The target is the mycobacterial immunity factor for TNT.

Target sequence: MTSGIQLSQRLEEWAKLADYTLTPSSSTRDGRPIFWSGLGESRLFVGKKPDGWLVITDSDRMESEWFVLAAPSIDTIEKYLFGKFGMYIRGTRNLPRIGVPVSAGDQHSDFNIETREYEGVERFALVAPDGSAIAVGSADKITATADLKKLALYLNATIDQIEASMLDPDGKPLFERR

Starting minibinder sequence: MREEILALLEEFNVDAVEGRELVKLAGDESKDELFEGVANYTRQYDKDHNVMKDEEAREEFMRRLREIFQ

Predicted complex (target, then binder):
Amino acid sequence: MTSGIQLSQRLEEWAKLADYTLTPSSSTRDGRPIFWSGLGESRLFVGKKPDGWLVITDSDRMESEWFVLAAPSIDTIEKYLFGKFGMYIRGTRNLPRIGVPVSAGDQHSDFNIETREYEGVERFALVAPDGSAIAVGSADKITATADLKKLALYLNATIDQIEASMLDPDGKPLFERR
Amino acid sequence: MREEILALLEEFNVDAVEGRELVKLAGDESKDELFEGVANYTRQYDKDHNVMKDEEAREEFMRRLREIFQ
């Protein structure tokens, strides 16, 4: 059974550099795509909810899945994953530490971080100026803020720019060296 | 307390510049909420960036973090 979720070949190739292999249609009940870590210690699932939102969940060592991020757009999901795998690629290659520019992090986005209820859980969301939630993240403020600030950078970038930043020792153009 | 948390993050190669901003945002949260938030942030950071060498390093980080919050 297929989920109807199509992830790009470009993302699949990028994930391989992070030692994740994509199973595009898994044996789960709904056939979700799964990215498996090289040693099988981590699985990232991409699922679709009845409301049409896409949800990333994570499982370590075959344990219960936990919520990572939900968004209504596959483009948002793909950009998030390009960023997530990109950070792992940097770690594997021992590239220098980078992070969201302190001076620019608030300036290149009109997005705000606000609370929103999602499936009965109060979570932190990245919210557009019109009040709509672009993505919903962790219920933990610290984790959510870290994730959503990075997502805001990715949403204002092309895939080319995300990839270039992850391969640049200083994280340019999106990030700054730490 | 905040300075101790940031020094610990830097010692374990976690982004303490981001950490400072996040701890500031958590400002009035309870001690337990701050502890959980820092622990979760660090675990996710390590998972995403592969910065801690082994399980002993992860356990030492948590031991040190608990000491700060005593």

None of these binders has been made or tested, so every structure and outcome is a prediction.

The first variant edits the binder with E18D+H49F. E18 forms a salt bridge with target K150, and H49 rests against target M87. The variant comes out behind the starting design in the prediction, so the start remains the current lead. D18 pairs with target R178 instead, and F49 reaches target M87, R97 and I98. However, binder E10 loses target R97, and binder D48 loses its bonds to target K84 and Y88, which may outweigh the added packing.

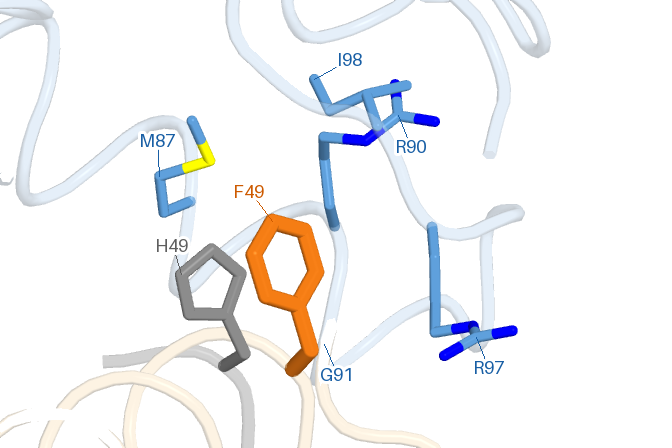
H49F is shown near target M87, R97 and I98, with the old side chain gray, the new one orange and target residues blue. Here and below, any dashes link polar atoms that lie close in one sampled model; the text counts only contacts that most of the models share.

Next is D15T+E21I+E29M+D48E. Binder D15 pairs with target R178, and D48 bonds to target K84 and Y88, while E29 grazes target K141 and E21 has no steady partner. The calculation strongly disfavors the combination. No reliable bound arrangement emerges, so the contacts cannot show which edit is responsible.

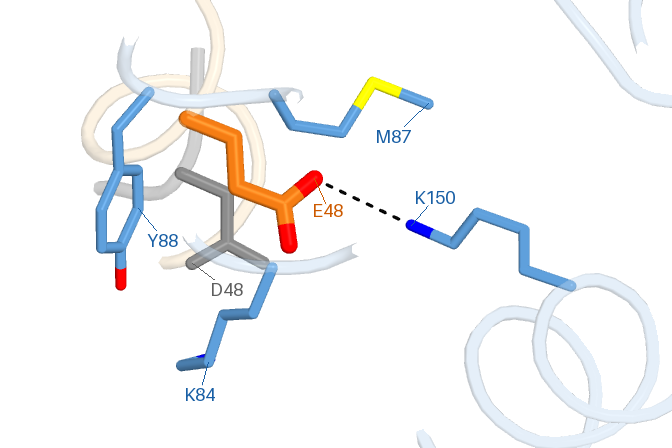
D48E is shown with target K84, M87, Y88 and K150.

M1L+H49F changes the binder's first residue, which has no lasting target contact, and the histidine beside target M87. It ranks lower than the current lead. F49 keeps the M87 contact, but salt bridges to target R97, K150 and K84 disappear. In this background, the larger ring may unsettle neighboring charge pairs.

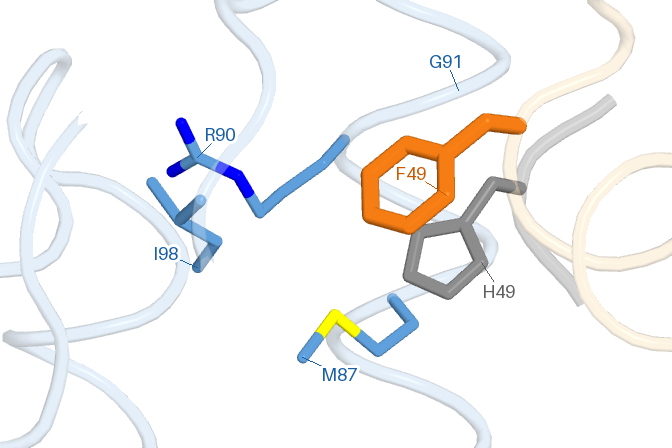
H49F is shown near target M87, R90 and I98.

E21Q+L25T alters the binder's second helix, where E21 has no steady partner and L25 leans on target T145 while making a backbone hydrogen bond to target K141. The pair is predicted to be neutral and is not kept. T25 preserves the hydrogen bond but loses the packing, and Q21 brushes target V102. Leucine's bulk therefore seems dispensable.

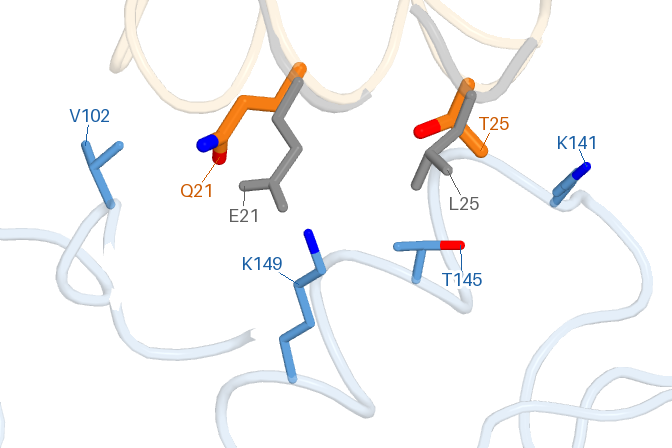
L25T and E21Q are shown with target V102, K141 and T145.

H49N+E59R replaces the ring against target M87 and a fourth-helix glutamate with no stable target contact. The result is computed to be unfavorable. N49 finds no steady partner, binder N50 leaves target Y88, and binder E18 loses target K150. A small polar amide is probably a poor match for methionine's nonpolar surface.

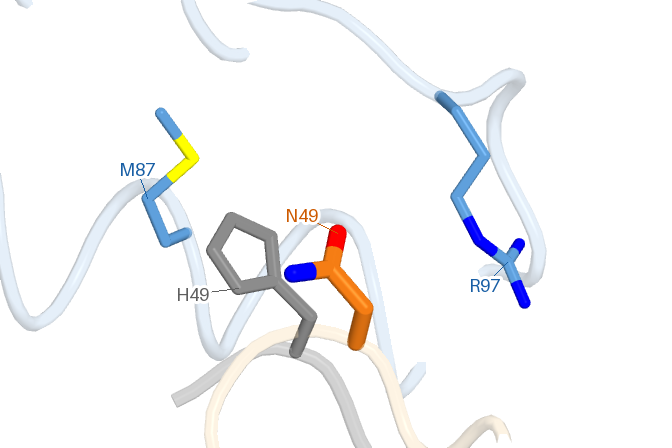
H49N is shown near target M87 and R97.

In N13D+V14I+K47R+H49N, the original N13 hydrogen-bonds to target R97, which V14 skims. Binder K47 bonds to target S42, D58 and D60, and H49 meets target M87. This variant also falls behind in the prediction. D13 gains a salt bridge with R97, but R47 loses D60, N49 leaves M87, and other salt bridges break. Retaining the positive charge at 47 apparently does not reproduce lysine's fit.

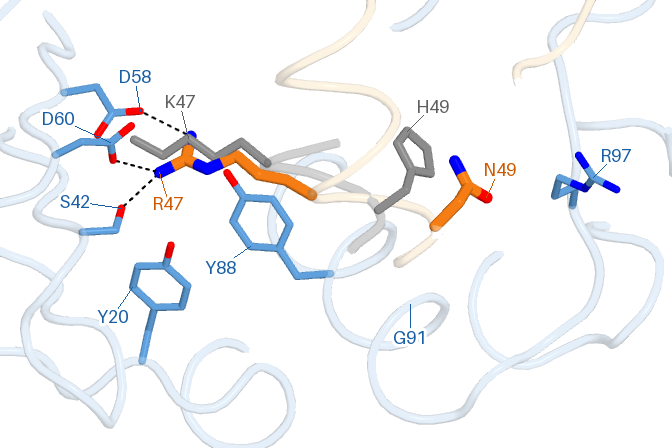
K47R and H49N are shown with target S42, D58, D60, G91 and R97.

E18V+E29F+K47E changes the binder's partner for target K150, its light contact with target K141, and its lysine at target D58 and D60. It ranks far lower, and its placement on the target is uncertain. Repulsion between E47 and those aspartates is a plausible cause, though the edit is not isolated.

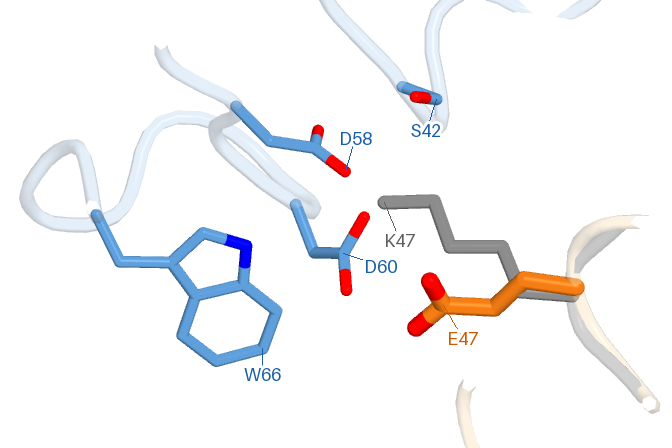
K47E is laid onto the earlier design's pose near target S42, D58 and D60.

With E29D+H49F+N50G, the outgoing residues graze target K141, contact target M87 and lie against target Y88, respectively. The set is predicted to be deleterious. D29 pairs with K141 and F49 spans target M87 and R97, but G50 has no side chain to offer Y88. The salt bridges from binder E10, E18 and D48 also vanish, perhaps outweighing the gains.

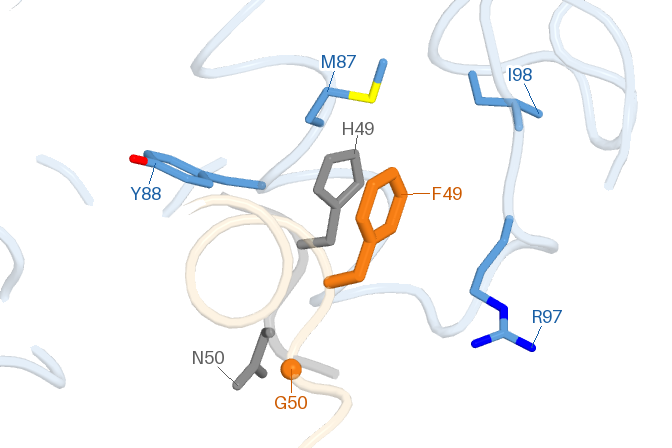
H49F and N50G are shown with target M87, Y88 and R97.

K47H+H49L revisits the lysine bonded to target S42, D58 and D60 and the histidine on target M87. The calculation disfavors it. L49 still contacts M87, while H47 keeps only S42. Histidine is shorter than lysine and mostly uncharged, which likely explains the loss of the aspartates.

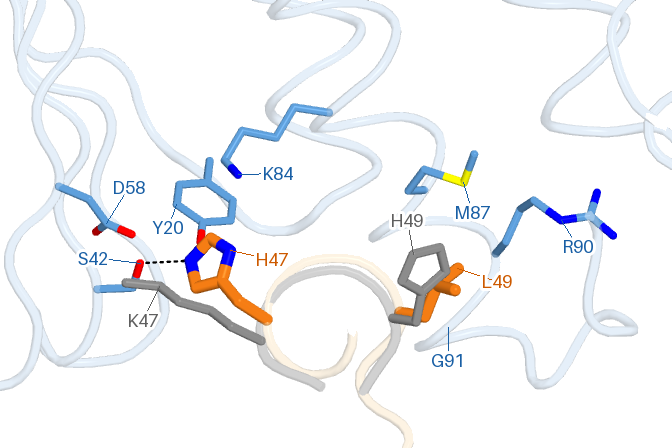
K47H and H49L are shown with target S42, D58 and M87.

R2D+K24E reverses charges in the binder's first and second helices, at positions without steady target contacts. It comes out ahead in the prediction and becomes the current lead. Neither new residue engages the target, but binder D28 now pairs with target K141, and L25 nestles against that lysine. A more negative binder may suit this lysine- and arginine-rich surface, although the contacts offer no direct explanation.

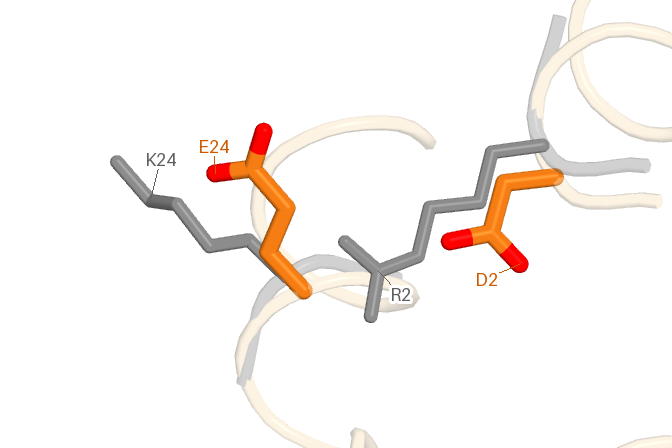
R2D and K24E are shown, with no target residue close enough to draw.

D15P+E18F removes the aspartate paired with target R178 and a glutamate that now only skims target V100, A146, K150 and R178. It is computed to be highly unfavorable, with no dependable binding geometry. Losing both acids near R178 may be the cause, though proline's rigidity or phenylalanine's bulk could contribute.

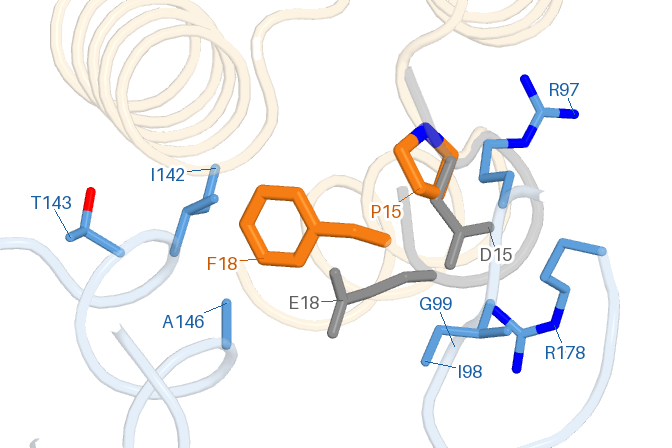
D15P and E18F are laid onto the earlier design's pose near target R97, A146 and R178.

Next comes L25T+D28G+E29L+D54N. Binder L25, D28 and E29 all engage target K141, L25 also touches target T145, and D54 has no regular partner. The variant ranks higher, and all four edits carry forward. T25 keeps leucine's contacts, G28 gives up the salt bridge, and L29 lies across target K141 and I142. Elsewhere, binder E18 pairs with target R178, and binder Y45 hydrogen-bonds to target R97 as E10 lets go. Better nonpolar coverage of I142 may help, but no edit can be credited alone.

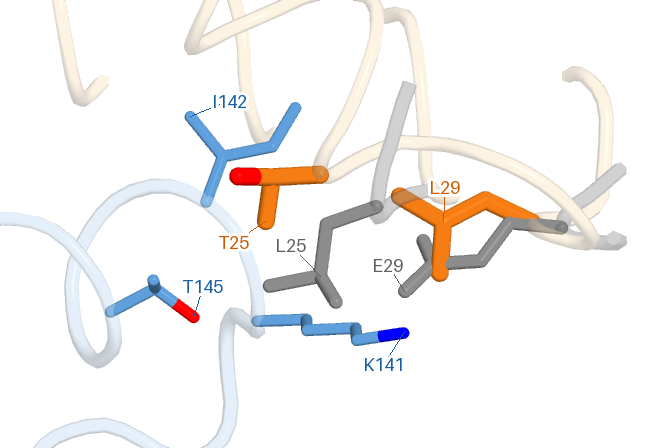
L25T and E29L are shown with target K141, I142 and T145.

E21Q+H49F changes a glutamate that brushes target V100, V102 and R178, and a histidine that now rests on target R97. The calculation favors this pair, making it the current lead. Both new residues keep those contacts, while binder D48 loses a salt bridge with target K150. The contacts do not explain the gain. Phenylalanine may stack well on R97 in the altered interface, so its value could depend on background, but Q21 may also contribute.

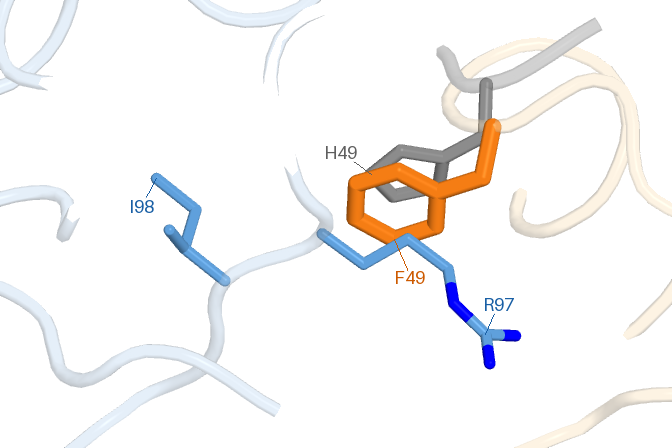
H49F is shown beside target R97 and I98.

E18D+D32A shortens the acid paired with target R178 and removes a third-helix charge that has no steady target partner. It comes out far behind in the prediction. D18 retains the salt bridge, but binder T25 loses its packing against target K141 and T145, and Y45 loses its hydrogen bond to target R97. One possibility is that D32 helps position this part of the binder.

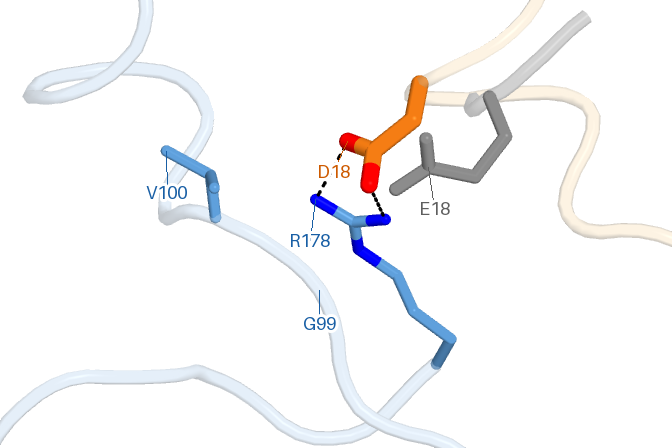
E18D is shown near target G99, V100 and R178.

E18D+L34Y+T42V makes the same edit opposite target R178, together with edits at L34, which grazes target I142, and T42, which lacks a steady contact. It is predicted to be beneficial and becomes the current lead. D18 both pairs with and nestles against R178, while binder D15 loses its salt bridge there. Y34 still only grazes I142, and V42 stays unengaged. Aspartate is evidently tolerated at 18, which points toward D32A in the previous variant, but the source of this gain is unresolved.

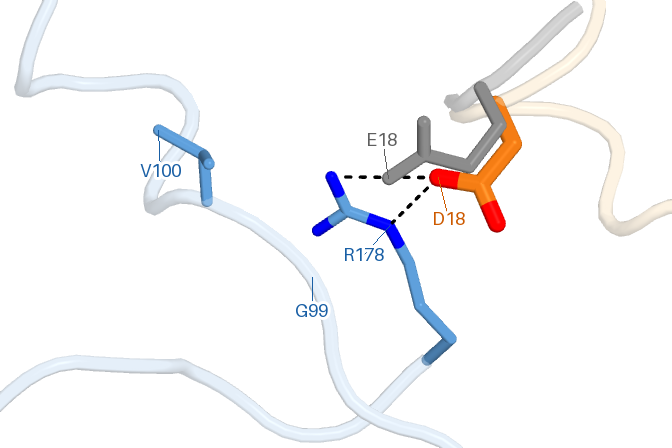
E18D is shown with target G99, V100 and R178.

This last variant is the best overall and ranks far higher than the start in the prediction. It carries R2D+E18D+E21Q+K24E+L25T+D28G+E29L+L34Y+T42V+H49F+D54N.

Final sequence: MDEEILALLEEFNVDAVDGRQLVETAGGLSKDEYFEGVANYVRQYDKDFNVMKNEEAREEFMRRLREIFQ

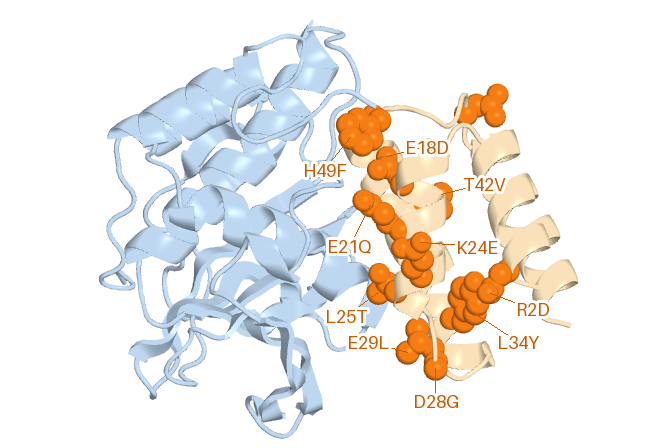
The final complex is shown with the target pale blue, the binder pale orange and the side chains that differ from the start as orange spheres.

The predictions favor a binder that covers the target patch of K141, I142, T145 and A146 with largely nonpolar surface, supplied here by L22, T25, A26, L29 and Y41. Around that patch, they favor an acid at binder position 18 facing target R178, supported by D15 and V17, and lysine at 47 facing target D58 and D60. A ring at 49 suits target M87 and R97, although phenylalanine is favored only in the later background, alongside Q21. Hydrogen bonds complete the modelled interface, from binder N13 and Y45 to target R97, N40 to target D140, and Q44 to target Y88.

The calculations disfavor variants that replace binder K47, remove the acid at 15 or 18, put asparagine at 49, or include D32A. Each of these edits appears only alongside others, so they are best treated as likely liabilities whose individual costs are unknown.